Nanobody designs against the bacterial regulator WhiB

A tryptophan in a loop of the transcriptional regulator WhiB marks this site, lying among other aromatic side chains near a run of acidic residues. Every structure and outcome here comes from computational prediction, and none is measured.

Target: MDWRHQASCREEDPELFFPIGNTGPALLQIEEAKAVCRRCPVMEHCLQWALESGQNDGVWGGLSEDERRSLKRRAARNRSRSAA

Starting nanobody: QVQLQESGGGLVQPGGSLRLSCSASGSTSSINKMGWYRQALGKQRELVANIRSNGRTKYIDSVKGRFTISRDNAKNMVYLQMNSLKPEDTAVYFCNAEKYRGAFTFPEDNYWGQGTQVTVSS

Co-folded model of the target and the binder:
């Protein structure tokens, strides 16, 4: 079953999830998009998929693109420490 | 259900310019992202640039500062202005259009043109 068919964001304007920039209006748009994700039954699956598939742009699984980039950098740092 | 027609390809000298155009027809409401990909001989198709209906753009590093993507939503057109062309830009350039449902696009919502050849050679 394709889990994307259960996503709450399908009922929203697609552009909500792809804000331009990272200033005041874009921050408000990001919070609105996150609110849609928080009521989505597949939010956690969506986030894992976005991280694994390299979705660099947009709000996915309740996290902004900047937040996902930070998670990837933290994970890479932890792997470097573990690979001694 | 969406048909894409490219134009503007051709032969140009290094340092020259070309402007690619692509028109979309058919069921064109809700086309959220349009863009250009290219495929050089013996290589895989790669993104060049895309633009969303809200104006958000993305370029690969090798074309930043030289290529500009733009879009006319009312006419369902996308354009690629290519300046300072180099031999490595030689490829078939394909127009792409995608409809989105929320944050996702599905295979049946992804459309491609037939391609236009761009050749940069002295």
């Amino acid at each position: 079953m394709d889990w994307r068919h259960q996503a709450s964001c399908r009922e929203e304007d697609p552009e909500l999830f792809f804000p331009i920039g990272n200033t005041g209006p874009a921050l408000l748009q990001i919070e609105e998009a996150k609110a849609v994700c928080r009521r989505c039954p597949v939010m956690e699956h969506c986030l894992q998929w976005a991280l694994e598939s390299g979705q660099n742009d947009g709000v996915w699984g309740g996290l902004s693109e900047d937040e996902r980039r930070s998670l990837k950098r933290r994970a890479a740092r932890n792997r470097s420490r573990s690979a001694a | 259900q969406v048909q894409l027609q490219e134009s503007g390809g051709g032969l140009v000298q290094p340092g020259g310019s070309l402007r690619l155009s692509c028109s979309a027809s058919g069921s064109t409401s809700s086309i959220n992202k349009m863009g250009w990909y290219r495929q050089a001989l013996g290589k895989q198709r790669e993104l060049v640039a895309n633009i969303r209906s809200n104006g958000r753009t993305k370029y690969i590093d090798s074309v930043k500062g030289r290529f500009t993507i733009s879009r006319d939503n009312a006419k369902n057109m996308v354009y690629l202005q290519m300046n300072s062309l180099k031999p490595e830009d030689t490829a078939v350039y394909f127009c792409n259009a995608e409809k989105y449902r929320g944050a996702f696009t599905f295979p049946e919502d992804n459309y491609w043109g037939q391609g236009t050849q761009v050749t940069v050679s002295s």

Numbering is sequential along each chain. The binder's CDR3 covers target Trp60 and its neighbours, while CDR1 and CDR2 meet around target Glu15. Each candidate edits the baseline, the best binder so far, and is compared with it.

1. In CDR3, arginine 101 goes to isoleucine and phenylalanine 104 to aspartate. Arg101 sits near the like-charged target Arg10, and Phe104 nestles among target Trp3, Arg4, Ala7, Cys9, Trp49 and Trp60. The candidate ranks far worse, with no reliable pose. A charge in that largely nonpolar pocket is a plausible cause.

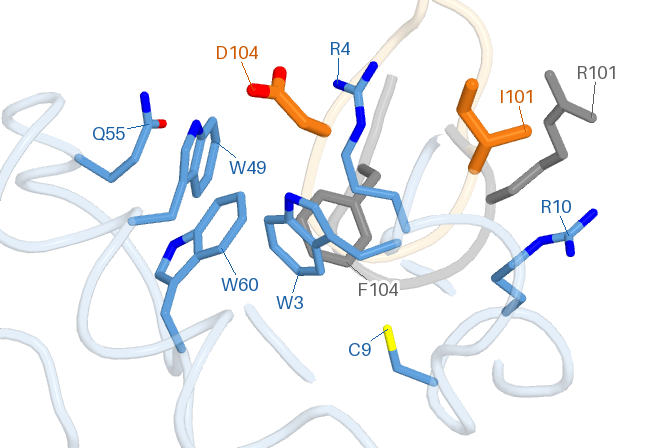
Phenylalanine 104 to aspartate and arginine 101 to isoleucine, overlaid on the baseline pose, with old side chains gray, new ones orange and target residues including Arg10 and Trp60 blue. Each close-up shows one of several predicted models, with close polar atoms joined by dashes; a bond that most other predictions lack is treated as absent in the text.

2. The edits are arginine 52 to phenylalanine in CDR2 and glycine 102 to isoleucine in CDR3. Arg52 forms a salt bridge with target Glu15 and rests on Phe18, while Gly102 skims target Cys9, Arg10, Glu12, Pro14, Phe17 and Phe18. This ranks far worse and cannot be placed confidently. Lost charge pairing or crowding could be responsible.

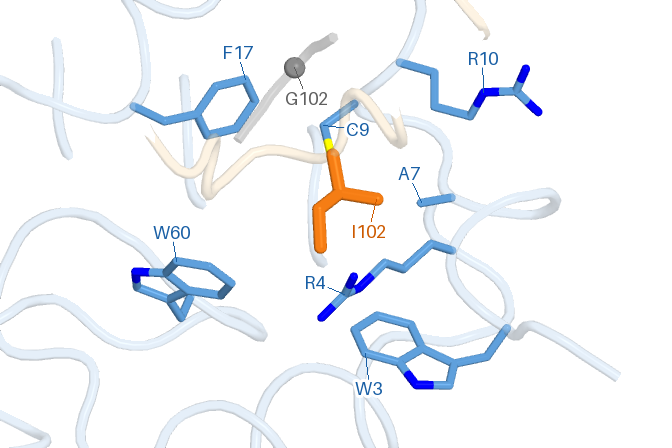
Glycine 102 to isoleucine, with target Cys9, Arg10 and Phe17.

3. Arginine 52 to methionine replaces the partner of target Glu15, and glycine 55 to phenylalanine enlarges a CDR2 residue that grazes target Ile20. The pair ranks far worse, its pose uncertain. Methionine keeps much of arginine's length without its charge, and the ring may strain the loop.

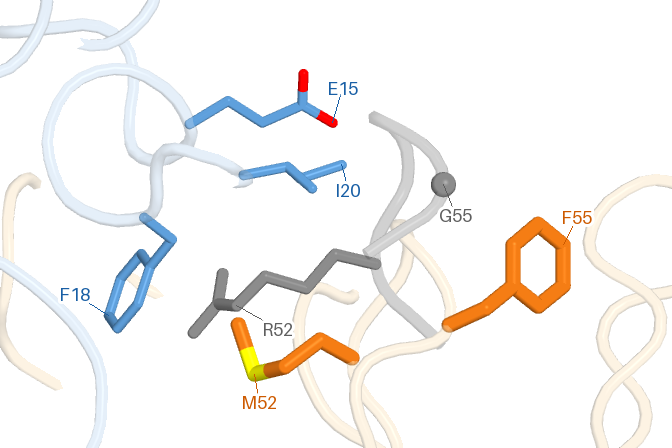
Arginine 52 to methionine and glycine 55 to phenylalanine, with target Glu15, Phe18 and Ile20.

4. Asparagine 32 to valine in CDR1 accompanies serine 53 to arginine in CDR2. Asn32 touches target Pro14 and hydrogen-bonds to Glu15, which binder Ser53 only brushes. The result ranks far worse. Val32 keeps the proline contact and Arg53 pairs with target Asp13, but binder Arg52 stops packing against Glu15 and binder Lys58 loses its salt bridge to target Asp57. The new pairing may come at the cost of displacing CDR2.

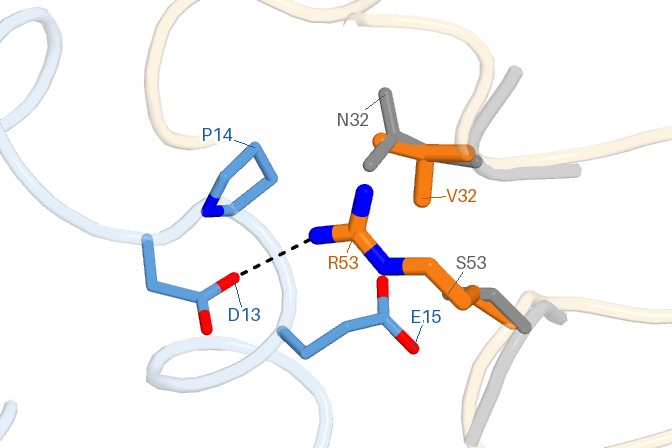
Asparagine 32 to valine and serine 53 to arginine, with target Asp13, Pro14 and Glu15.

5. Glycine 102, lying lightly over target Cys9 and Phe17, goes to lysine, and phenylalanine 104, in the tryptophan pocket, to alanine. This candidate ranks far worse and has no dependable pose. Alanine probably leaves the pocket empty, and lysine may lack room.

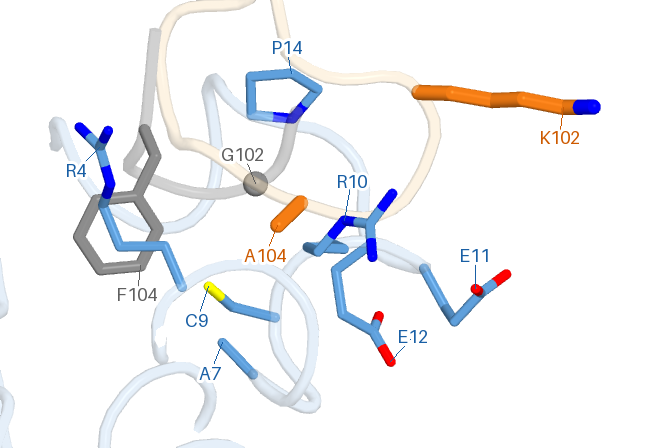
Phenylalanine 104 to alanine and glycine 102 to lysine, overlaid on the baseline pose, with target Arg4, Cys9 and Arg10.

6. Arginine 101 to glutamate reverses the charge beside target Arg10, and alanine 103 to asparagine alters a contact with target Phe17, Phe18 and Trp60. Together they rank worse. Glu101 forms a salt bridge with Arg10, while Asn103 meets target Cys9, Phe17 and Trp60 and hydrogen-bonds to the Val59 backbone. However, binder Asn32 loses its hydrogen bond, and binder Tyr100 and Phe104 leave target Phe18 and Trp49, respectively. A polar amide may suit this aromatic patch poorly.

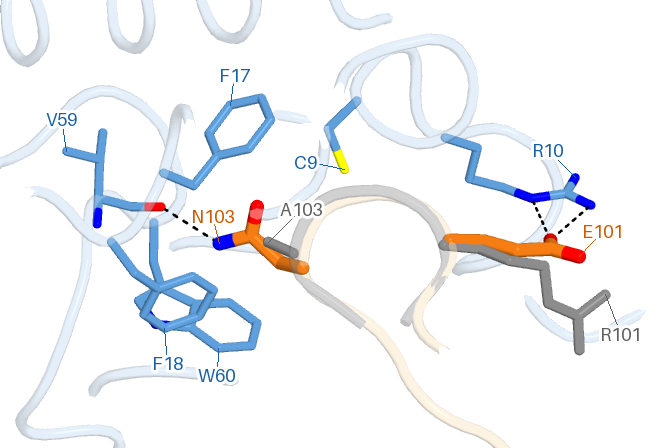
Alanine 103 to asparagine and arginine 101 to glutamate, with target Arg10, Phe17, Val59 and Trp60.

7. Arginine 56 to tyrosine in CDR2 comes with tyrosine 100 to isoleucine in CDR3. Arg56 lies against target Phe18 and Ile20, hydrogen-bonds to the Pro19 backbone and forms salt bridges with Asp57 and Glu65. Tyr100 covers target Pro14 and Phe18. The design ranks far worse, without a trustworthy pose. Tyrosine cannot replace those salt bridges, and isoleucine may cover less surface than a ring.

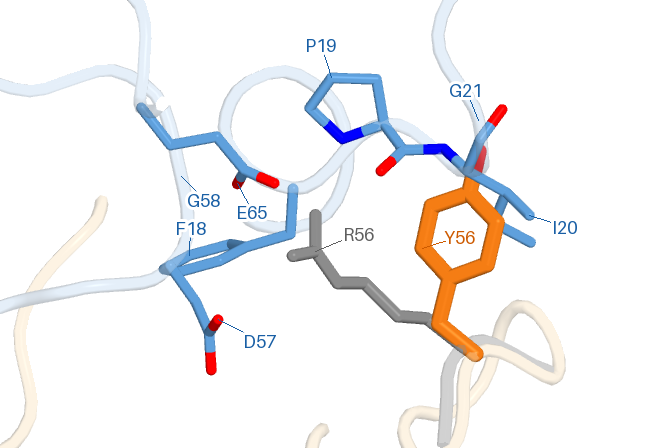
Arginine 56 to tyrosine, overlaid on the baseline pose, with target Pro19, Asp57 and Glu65.

8. Asparagine 32, hydrogen-bonded to target Glu15, changes to methionine, and phenylalanine 104, among the target's tryptophans, to tryptophan. The candidate ranks far worse, and its placement is unclear. The larger ring may not fit, though the effect of methionine cannot be separated.

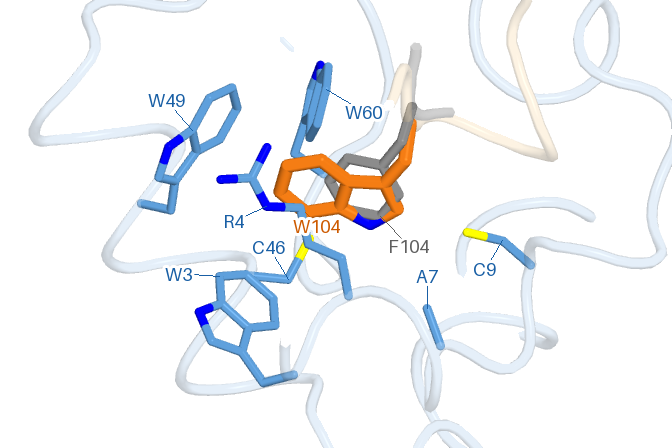
Phenylalanine 104 to tryptophan, with target Trp3, Trp49 and Trp60.

9. Phenylalanine 104 to valine shrinks the pocket residue, and phenylalanine 106 to tyrosine adds a hydroxyl to a ring resting on target Arg4 and His5. These edits rank far worse and yield no firm pose. Valine seems the likelier cause, being too short to reach as deep as phenylalanine.

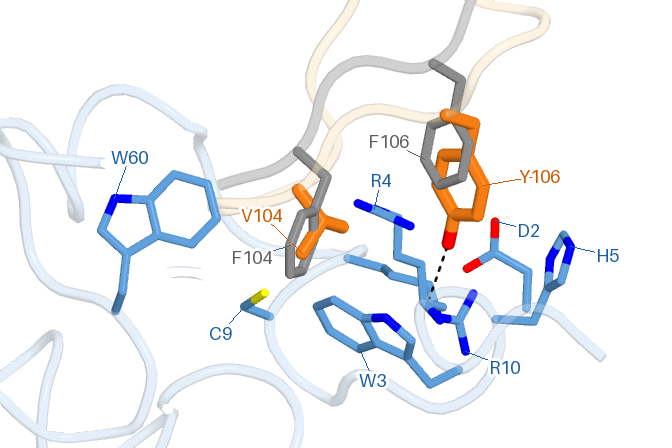
Phenylalanine 104 to valine and phenylalanine 106 to tyrosine, with target Trp3, Arg4, His5 and Trp60.

10. Arginine 56 to tyrosine and lysine 58 to arginine change the CDR2 residues paired with target Asp57. The combination ranks far worse, with its contacts unresolved. A positive charge at 58 apparently cannot make up for removing Arg56.

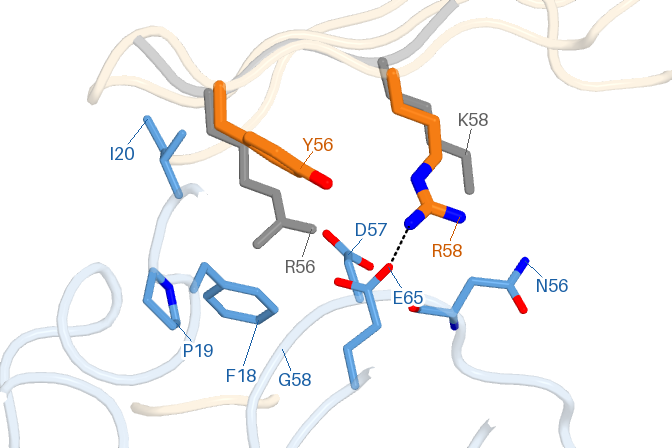
Arginine 56 to tyrosine and lysine 58 to arginine, with target Asp57 and Glu65.

11. The edits are arginine 52 to valine and tyrosine 100 to isoleucine. Both old residues lean on target Phe18, and the arginine also pairs with Glu15. This ranks far worse, and no convincing pose emerges. The shorter branched chains probably leave Phe18 exposed and Glu15 without its charge partner.

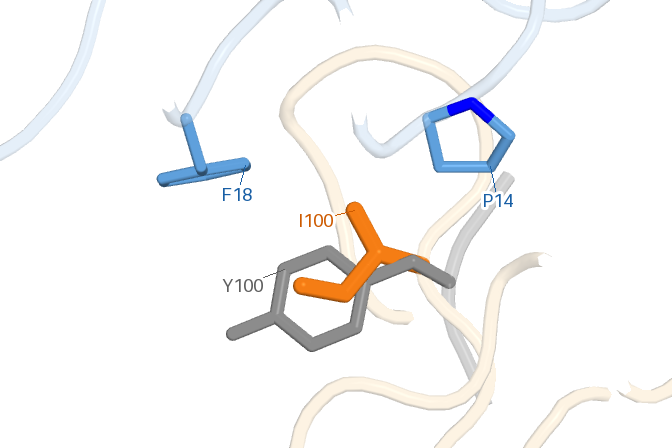
Tyrosine 100 to isoleucine, with target Pro14 and Phe18.

12. Serine 53, at the edge of target Glu15, goes to threonine, and arginine 56, bridging target Asp57 and Glu65, to lysine. Although both edits are conservative, the candidate ranks far worse and lacks a reliable pose. Position 56 may need arginine's broad hydrogen-bonding group as well as its charge, though threonine could also disturb the loop.

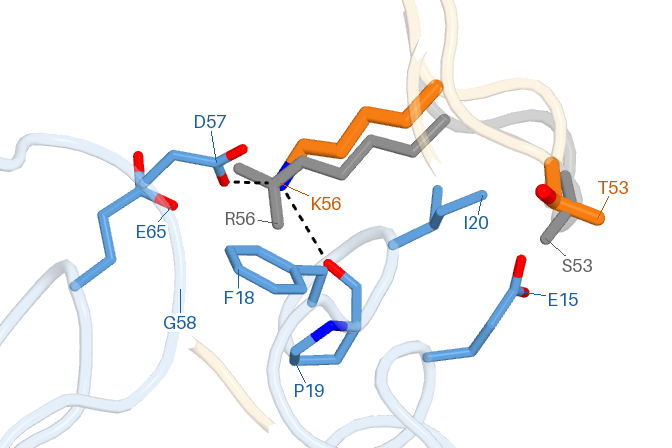
Arginine 56 to lysine and serine 53 to threonine, with target Glu15, Asp57 and Glu65.

13. Asparagine 54 to arginine in CDR2 joins arginine 101 to aspartate. Asn54 touches target Ile20 and hydrogen-bonds to Glu15 and the Phe18 backbone, while Arg101 sits near target Arg10. The candidate ranks better and becomes the baseline. Arg54 forms a salt bridge with target Asp13 and lies against Glu15, and Asp101 pairs with target Arg10, although binder Asn32 loses its hydrogen bond. Better charge matching is a likely reason, but neither edit can be credited alone.

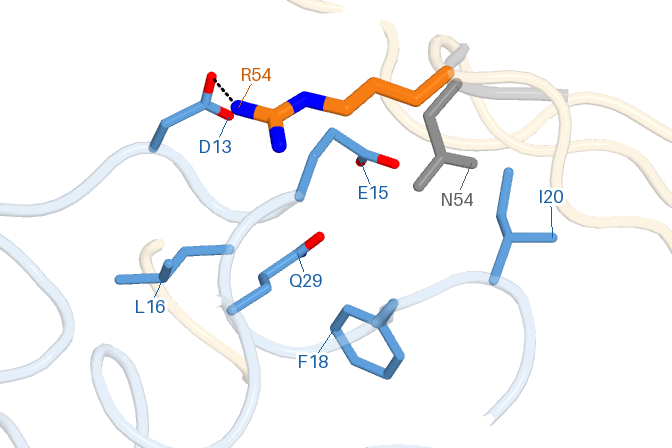
Asparagine 54 to arginine, with target Asp13, Glu15, Phe18 and Ile20.

14. Arginine 52 to phenylalanine replaces a partner of target Glu15, and arginine 56 to lysine alters the link to target Asp57 and Glu65. Against the new baseline this ranks far worse, with no settled pose. Binder Arg54 apparently cannot stand in for the neighbouring arginines.

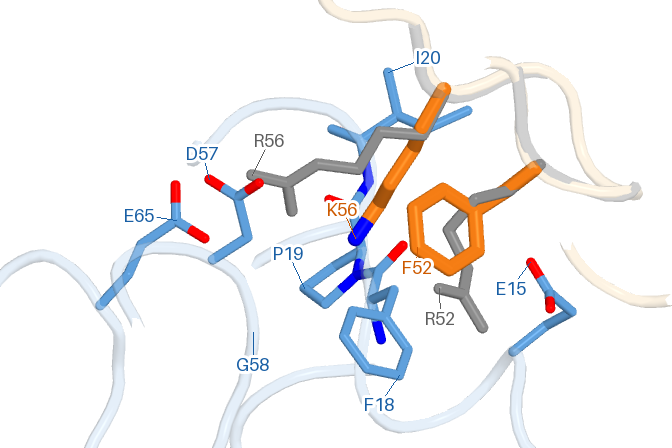
Arginine 56 to lysine and arginine 52 to phenylalanine, overlaid on the baseline pose, with target Glu15, Asp57 and Glu65.

15. Arginine 54, paired with target Asp13, goes to phenylalanine, as does glycine 102, which skims target Cys9, Pro14 and Phe17. The result ranks far worse and cannot be positioned reliably. The salt bridge is no longer possible, and a ring at 102 may push CDR3 off the surface.

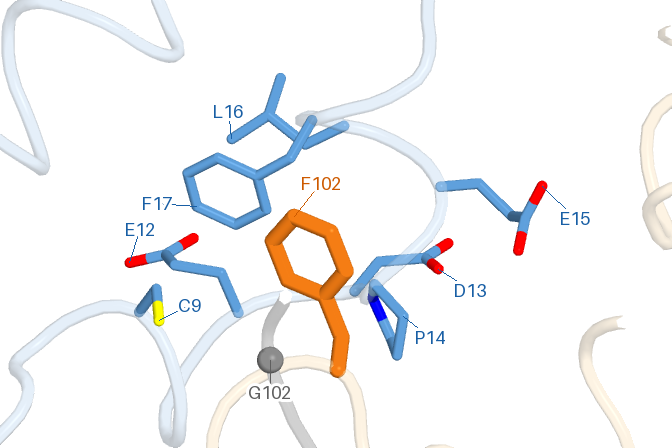
Glycine 102 to phenylalanine, overlaid on the baseline pose, with target Cys9, Pro14 and Phe17.

16. Arginine 56 to phenylalanine replaces the bridge to target Asp57 and Glu65, and threonine 105 to tyrosine enlarges a CDR3 residue that grazes target Arg4. The pair ranks far worse, leaving the pose in doubt. Losing the arginine's polar network is the likelier explanation.

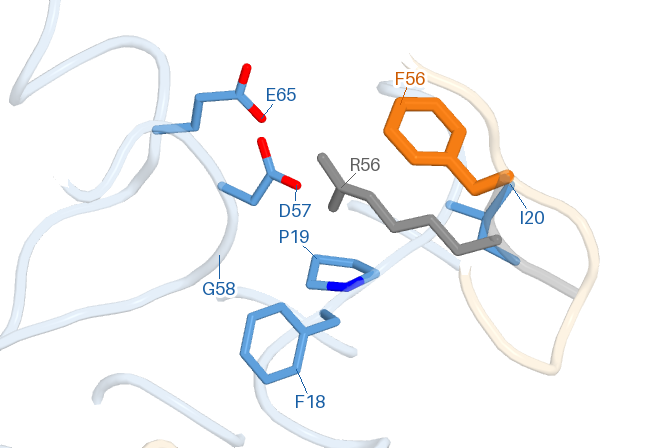
Arginine 56 to phenylalanine, with target Phe18, Asp57 and Glu65.

17. Arginine 54, the partner of target Asp13, changes to tyrosine, and glycine 102, close over target Cys9 and Phe17, to histidine. This candidate ranks far worse, with no credible pose. More polar rings may still bring lost charge pairing at 54 and crowding at 102.

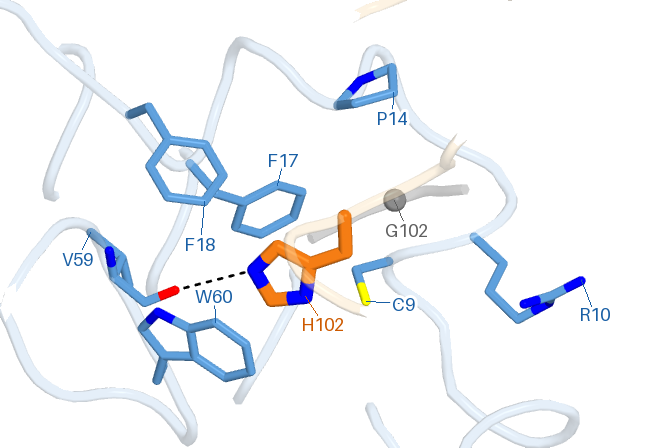
Glycine 102 to histidine, with target Cys9, Phe17 and Trp60.

18. Aspartate 101 returns to arginine, and alanine 103 goes to valine. Asp101 pairs with target Arg10, and Ala103 touches target Phe17, Phe18 and Trp60. The candidate ranks better, and both edits are kept. Val103 meets the same rings, while Arg101 again faces a like charge. Binder Asn32 regains its hydrogen bond to target Glu15, and binder Phe104 loses touch with target Trp49. Valine may fill the aromatic patch more fully, but the contacts alone do not explain the gain.

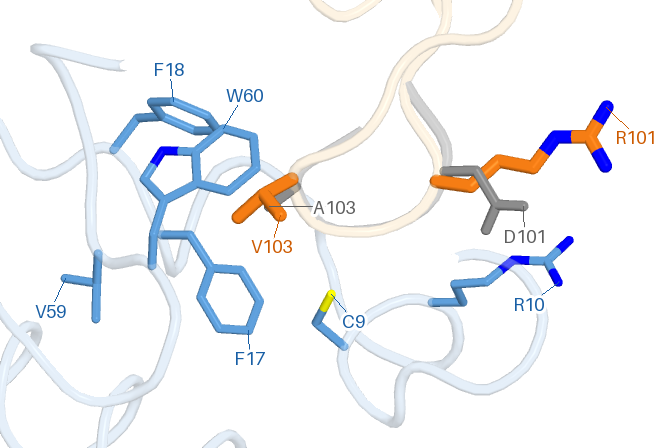
Alanine 103 to valine and aspartate 101 to arginine, with target Arg10, Phe17, Phe18 and Trp60.

Candidate 18 is the best design overall. It ranks far better than the start and has a confidently predicted interface. Its net edits are asparagine 54 to arginine and alanine 103 to valine.

Final nanobody: QVQLQESGGGLVQPGGSLRLSCSASGSTSSINKMGWYRQALGKQRELVANIRSRGRTKYIDSVKGRFTISRDNAKNMVYLQMNSLKPEDTAVYFCNAEKYRGVFTFPEDNYWGQGTQVTVSS

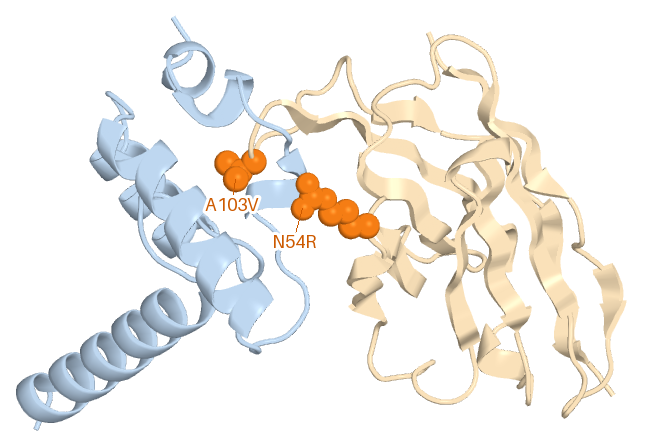
The final complex, with the target pale blue, the binder pale orange and binder Arg54 and Val103 as orange spheres.

The predictions favor a positively charged CDR2 against the target's acidic residues: binder Arg52 with Glu15, Arg54 with Asp13, Arg56 with Asp57 and Glu65, and Lys58 with Asp57. Binder Asn32 adds a hydrogen bond to target Glu15. In CDR3 they favor closely fitted hydrophobic contacts, with Tyr100 over target Pro14 and Phe18, Val103 on the aromatic patch, Phe104 in the tryptophan pocket and Phe106 against target Arg4 and His5. A salt bridge from binder position 101 appears optional.

Because the edits come in pairs, preferences at single positions remain inferences. With that limit, the predictions argue against replacing binder Arg52 or Arg56, even with lysine at 56, adding bulk at Gly102, putting a polar amide at 103, or making Phe104 smaller, larger or charged.